# Nanobody variants against the ribonuclease P protein component

The target is the protein component of ribonuclease P from Bacteroidota.

Target sequence: MGHTFTKAERLTSKKTIDALFELGTSFAIKPLRIIWLESKLTSSYPVQVVIVVPKKNISRAVDRNLIKRRLREAYRKNKDLLYEYLLKTKKQYAIAILFTGTEPLAYKEVEAKIILSLQRLIKENEKAGR

Starting nanobody (VHH), numbered sequentially rather than by an antibody scheme: DVQLVESGGGLVQPGGSLRLSCAASGFTDNNIVESWFRQAPGKEREFIGAIRVRRGRIYYADSEKGRFTISRDNSKNTLYLQMNSLRPEDTAVYYCAARRVIYYGPEETVTYWGQGTLVTVSS

Backbone model:
Amino acid sequence: MGHTFTKAERLTSKKTIDALFELGTSFAIKPLRIIWLESKLTSSYPVQVVIVVPKKNISRAVDRNLIKRRLREAYRKNKDLLYEYLLKTKKQYAIAILFTGTEPLAYKEVEAKIILSLQRLIKENEKAGR
Amino acid sequence: DVQLVESGGGLVQPGGSLRLSCAASGFTDNNIVESWFRQAPGKEREFIGAIRVRRGRIYYADSEKGRFTISRDNSKNTLYLQMNSLRPEDTAVYYCAARRVIYYGPEETVTYWGQGTLVTVSS
């Protein structure tokens, strides 16, 4: 199992990020909110993701960096659940993973929430995709 | 109680124009996204475009090629879709949809749909 997370899988386009936060559909799996939007990406990957830990919620930079690192690792390890589904539909998605909690979580809990979020994304796509 | 009511559909000849309306009520503020979709017989629902009501910013689907224009009359809470140079393949039920913008809280997002208005483009 290749668990890479390349630069091409990171969402960095300002235009796409702006559209994502303006038009994206969202759901919450506390302490995460997932925002997603079908978008034509400049990459062949089915997803580009941006991870956001608001300073408003987590004031210390060391804590924000820790949360981001845990979220990236959990996503990297588990993203194939979503990729396998999206490759069948040939759709591409911009996704934001937003941390809405006020304190860091242990890695195991972060990973559990990421897995639930990925499963929920698949369900949301089944509703929209038909 | 959120309600969306589309109107303005009908029969139009190829090359013609039509303006659809969507009257919205029941939202307590303007931090919402209002959208147009269409669904042709036997096809998946297709996004046309949207407006972020508070900011007035308008977005169109990447596939949209400039024949359709979205506008809004904020005093009437009415969203419009101006459709020009209509073709038989534009025949579909046109829907408006709306949802609240909730990105930084725990709430679930609910999308409200109108019942749709039929546009038929035929000779």

All structures and binding effects here are computed, and it would take experiments to confirm them.

## 1. V33E

Binder V33, in CDR1, becomes glutamate. The model cannot place the starting design reliably on the target, so the valine's contacts are unknown. This design is predicted to bind worse than the start, and the mutation is dropped. Its placement is also uncertain, leaving no contacts to explain the result.

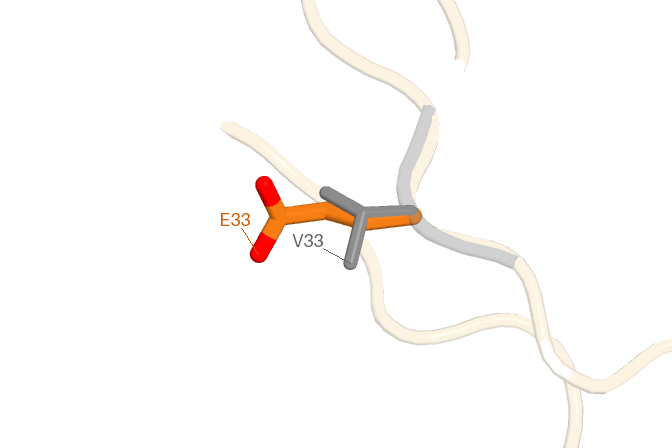
V33E with the old binder laid onto the new pose, the old side chain gray and the new one orange; target residues, blue in other close-ups, are too distant to draw. Dashes in these pictures mark polar contacts in a single prediction; some don't hold up in repeat predictions, and the text doesn't count them.

## 2. E108W

Binder E108, in CDR3, has no known contacts either and is changed to the bulky, aromatic tryptophan. Predicted binding is reduced, so the start remains the best design so far. The model again finds no dependable arrangement of the two proteins, and the cause stays open.

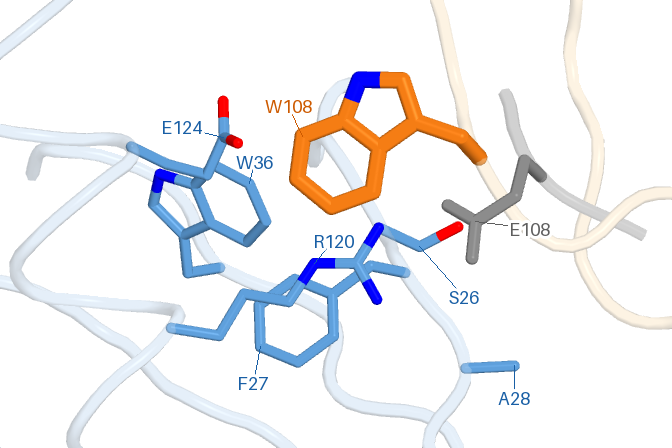
E108W with target S26, F27, A28, W36, R120 and E124.

## 3. E108H

The same binder glutamate becomes histidine. Predicted binding is about the same as for the start, and the mutation is not kept. The binder does now settle on the target, with H108 against target F27, but that contact apparently brings no clear benefit by itself.

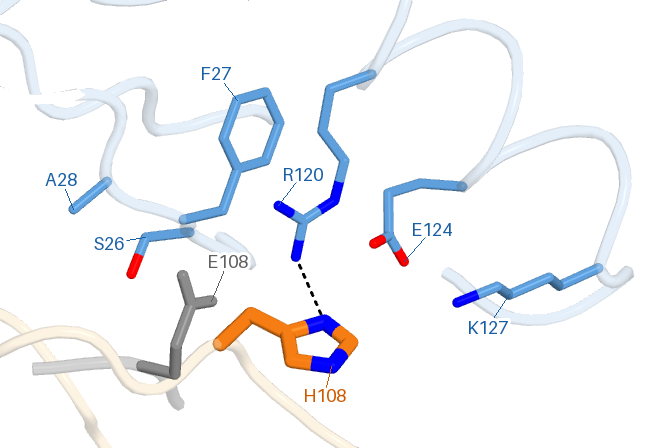
E108H with target S26, F27, A28, R120, E124 and K127.

## 4. E108D

Aspartate keeps the negative charge of binder E108 on a side chain one carbon shorter. This design is predicted to bind better than the start and becomes the best design so far.

Binder D108 rests against target F27, hydrogen-bonds to the backbone of target A28 and forms a salt bridge with target R120. The shorter side chain probably holds its carboxylate where it can reach both the target's strand and the helix carrying that arginine.

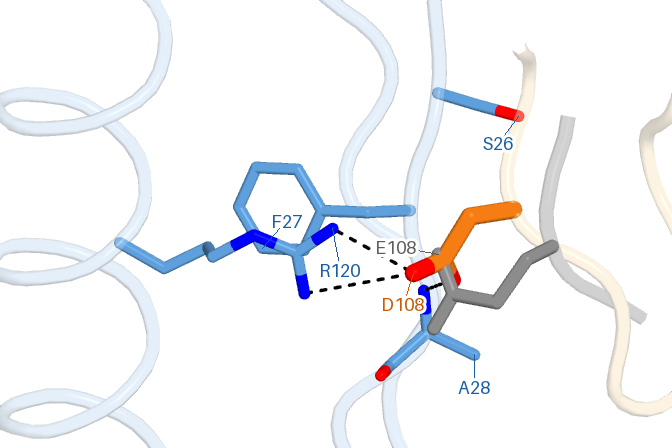
E108D with target S26, F27, A28 and R120.

## 5. T109Y

With E108D in place, binder T109 in CDR3 becomes tyrosine. The threonine lies against target T25 and S26, pairs its backbone with that of S26, and hydrogen-bonds through its hydroxyl to the serine's backbone and side chain.

By the model, the new design is far less likely to bind, and T109 stays. The binder no longer has a reliable placement, perhaps because a large ring cannot fit where the two backbones run so close.

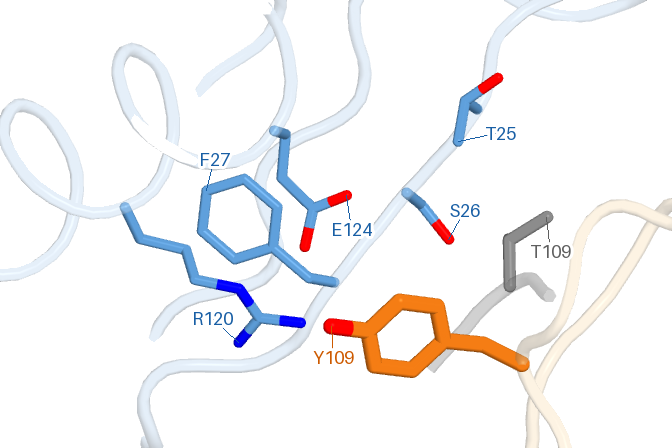
T109Y laid onto the earlier design's pose, with target T25, S26, F27, R120 and E124.

## 6. R99K

Lysine replaces binder R99, a CDR3 residue that touches target L23 and hydrogen-bonds to the backbones of target L23 and G24. The mutation is expected to enhance affinity greatly, making E108D+R99K the best design so far.

Binder K99 keeps the bond to the target L23 backbone and takes target T25 as a partner in place of G24. Elsewhere, binder R57 gains a salt bridge with target D18. Lysine's compact amino group may fit here better than arginine's broad guanidinium, letting CDR2 settle against the target too.

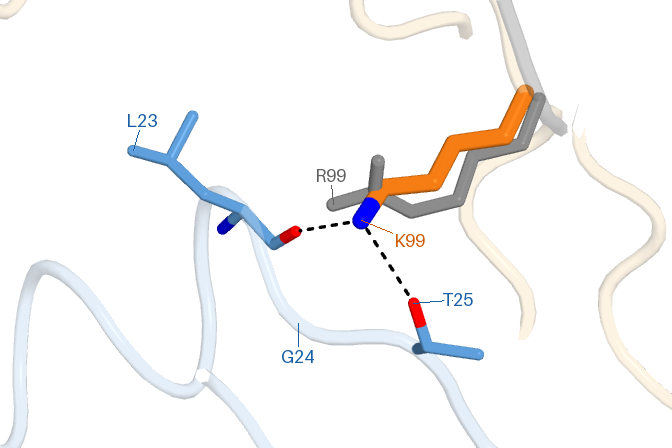
R99K with target L23, G24 and T25.

## 7. T109Y

Tyrosine now replaces binder T109 in the E108D+R99K design, where the threonine touches target T25 and has the same hydrogen bonds to target S26. Predicted binding is sharply reduced, and the mutation is discarded. The model cannot position this variant with confidence either, which suggests that the ring fits poorly whether binder position 99 holds arginine or lysine.

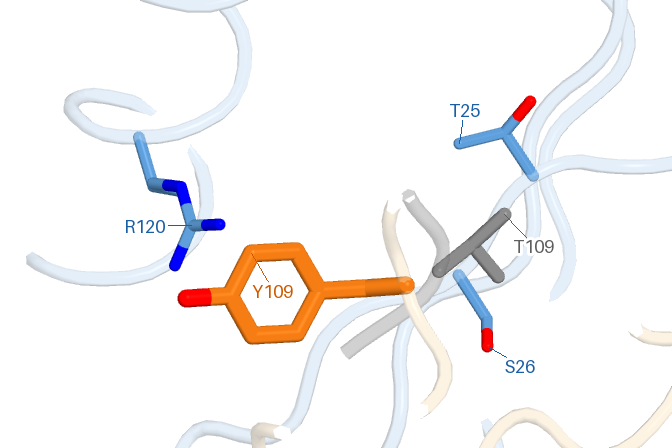
T109Y laid onto the earlier design's pose, with target T25, S26 and R120.

## 8. T109Q

Binder T109, the partner of target T25 and S26, becomes glutamine, which is also polar but longer. The design is predicted to bind worse than the best design so far and is set aside.

Binder Q109 still touches target T25 and bonds to the target S26 backbone, but loses the bond to the serine's side chain. Binder K99 gains a bond to the target G24 backbone, while binder R57 loses its salt bridge with target D18. The extra length may shift how the binder sits.

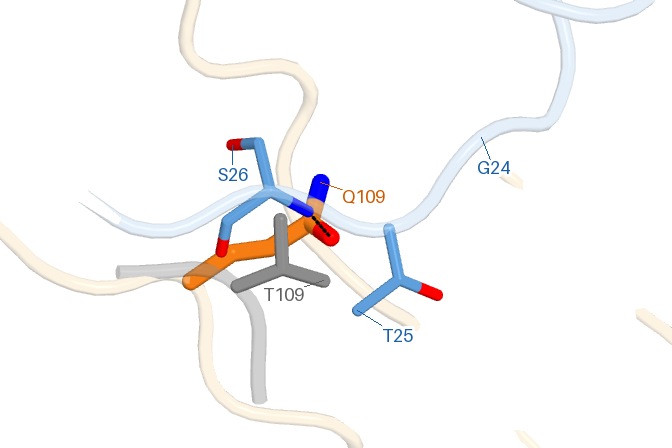
T109Q with target G24, T25 and S26.

## 9. T109L

Leucine removes the hydroxyl that binder T109 offers to target S26. This mutation is expected to reduce affinity greatly and is not carried forward. No trustworthy complex emerges. Taken with tyrosine and glutamine, the result suggests that this position needs a side chain that is both small and polar.

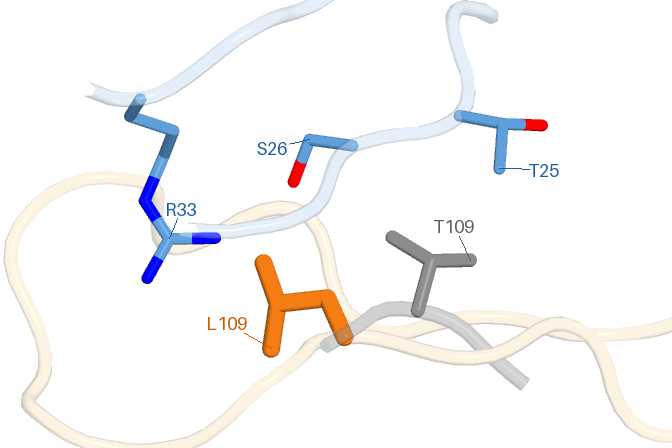
T109L with target T25, S26 and R33.

## 10. Y103L

Binder Y103, in CDR3, becomes leucine. The tyrosine lies against target F21 and I35 and hydrogen-bonds to the F21 backbone, while its own backbone bonds to target R33.

Predicted binding is essentially unchanged, and Y103 is retained. Of those contacts, binder L103 keeps only the one with target I35, so the others seem to add little net benefit.

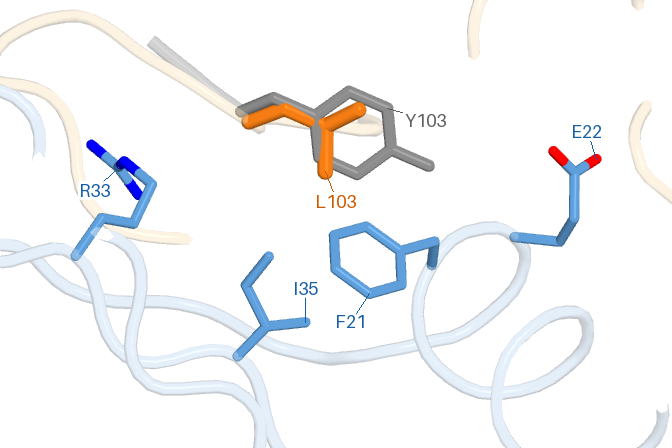
Y103L with target F21, E22, R33 and I35.

## 11. Y103W

Tryptophan puts a larger ring system where binder Y103 meets target F21, R33 and I35. By the model, this design is about as likely to bind as the best design so far, which stays as it is.

Binder W103 reproduces the tyrosine's contacts, and binder Y104 gains one with target L98. The position appears to tolerate large hydrophobic side chains of several shapes.

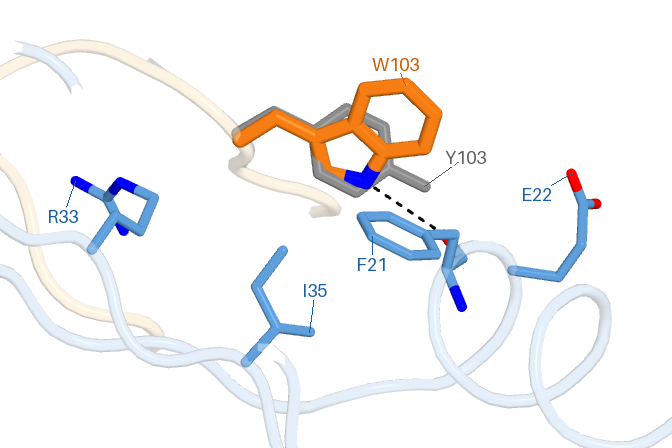
Y103W with target F21, E22, R33 and I35.

## 12. V33M

Binder V33, which sits against target L23 in the best design so far, becomes the longer methionine. The design is predicted to bind far worse, so valine stays.

Binder M33 still touches target L23. As with T109Q, binder K99 gains a bond to the target G24 backbone and binder R57 loses its salt bridge with target D18. The added bulk may nudge the neighbouring loops out of position.

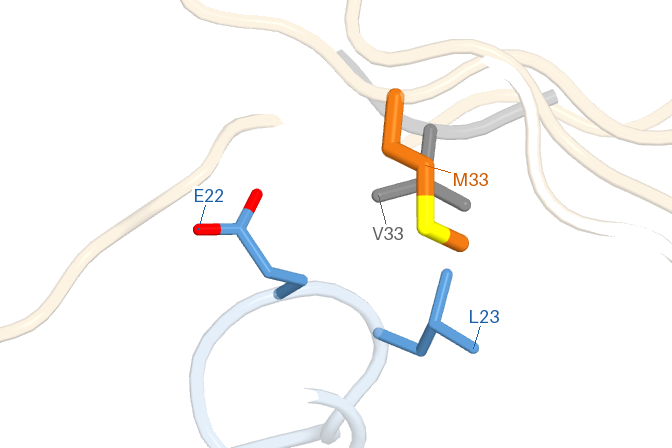
V33M with target E22 and L23.

## 13. D108M

Uncharged methionine replaces binder D108, which engages F27, the A28 backbone and R120 on the target. A large loss of affinity is expected, and aspartate is kept.

Binder M108 lies against target F27 and E124 but makes neither the hydrogen bond nor the salt bridge. As histidine also suggested, touching target F27 seems to be no substitute for a well-placed carboxylate.

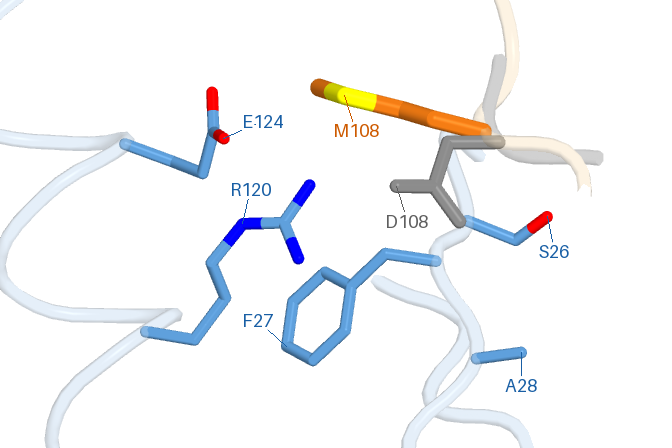
D108M with target S26, F27, A28, R120 and E124.

## 14. Y59K

Binder Y59, in CDR2, touches target E22 and L23 and hydrogen-bonds to that glutamate. Changing it to lysine greatly reduces predicted binding, and the mutation is dropped.

Binder K59 contacts target L23 and L37 with no replacement hydrogen bond. Binder Y104 picks up target L98, but binder R57 loses its salt bridge with target D18. An unpaired charge beside two leucines is probably costly.

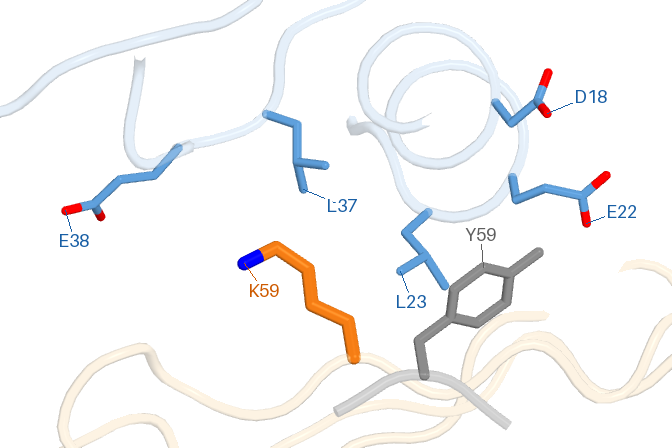
Y59K with target D18, E22, L23, L37 and E38.

## 15. Y59R

Arginine takes the place of binder Y59 beside target E22 and L23. The model makes this design much less likely to bind, so E108D+R99K remains the best design so far.

Binder R59 touches target A19 and L23 and forms a salt bridge with target E22. Binder R52 loses its own bridge to that glutamate, and binder R57 switches from target D18 to E22. The new charge appears to disturb existing pairings more than it adds to them.

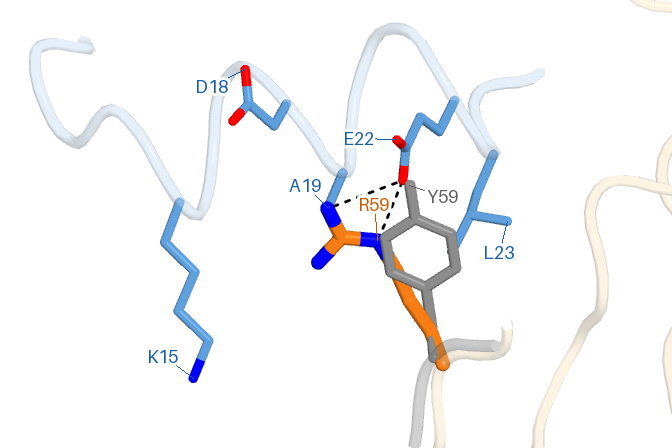
Y59R with target K15, D18, A19, E22 and L23.

## 16. Y59H

Histidine puts a smaller, mostly neutral ring where binder Y59 meets target E22 and L23. Predicted binding is improved, and the mutation is kept.

Binder H59 nestles against target L23, L37 and S39 and hydrogen-bonds to the target E38 backbone. In the framework, binder F47 now touches target L37 and E38, and binder E44 reaches target G129. Binder R52 loses its packing and salt bridge with target E22, and binder T109 its bond to the target S26 side chain. The compact ring may let the framework approach, with gains that outweigh these losses.

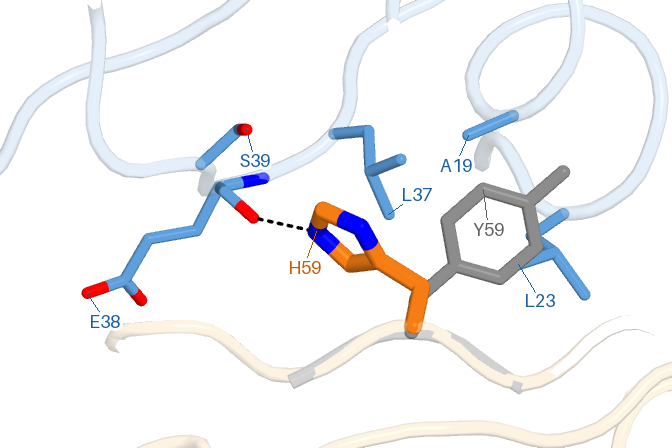
Y59H with the old binder laid onto the new pose, showing target A19, L23, L37, E38 and S39.

## The best design overall

E108D+R99K+Y59H ranks highest in the series and is predicted to bind far better than the start, with a confidently modelled interface.

Final sequence: DVQLVESGGGLVQPGGSLRLSCAASGFTDNNIVESWFRQAPGKEREFIGAIRVRRGRIHYADSEKGRFTISRDNSKNTLYLQMNSLRPEDTAVYYCAAKRVIYYGPEDTVTYWGQGTLVTVSS

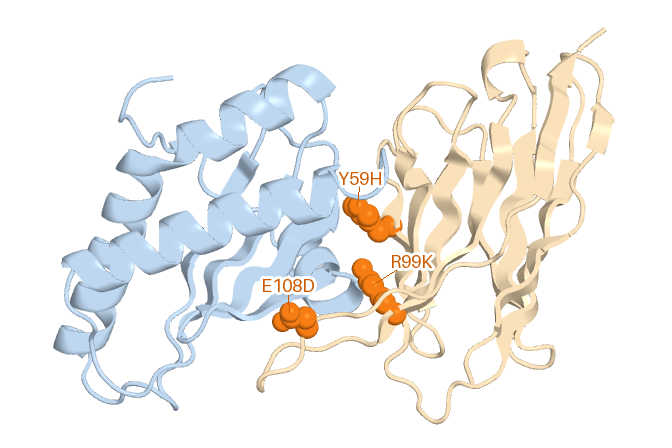
The whole final complex, with the target pale blue, the binder pale orange and the side chains changed by E108D+R99K+Y59H as orange spheres.

## What this target wants from a binder

The predictions favor a CDR3 that runs closely along the target strand from T25 to A28. They prefer aspartate at binder position 108, linking the target's A28 backbone and R120, and a small polar threonine at 109 against target S26. At binder position 99, lysine is strongly preferred to arginine, bonding to the target's L23 backbone and T25. Binder position 103 is more permissive, with tyrosine, leucine and tryptophan faring alike.

Around target L23, the model favors compact side chains: valine at binder position 33 and histidine at 59, the latter accompanied by framework contacts with target L37 and E38. Nearby, binder R55 pairs with target E22, and binder R57 with target D18 and E22, although neither arginine is varied here.

The changes to avoid, by these predictions, are larger side chains at binder position 109, methionine or glutamate at 33, loss of the short carboxylate at 108, and long, positively charged residues at 59. Each retained mutation keeps the charge or aromatic character of the old residue in a smaller side chain, which suggests that this surface rewards a close fit more than added bulk.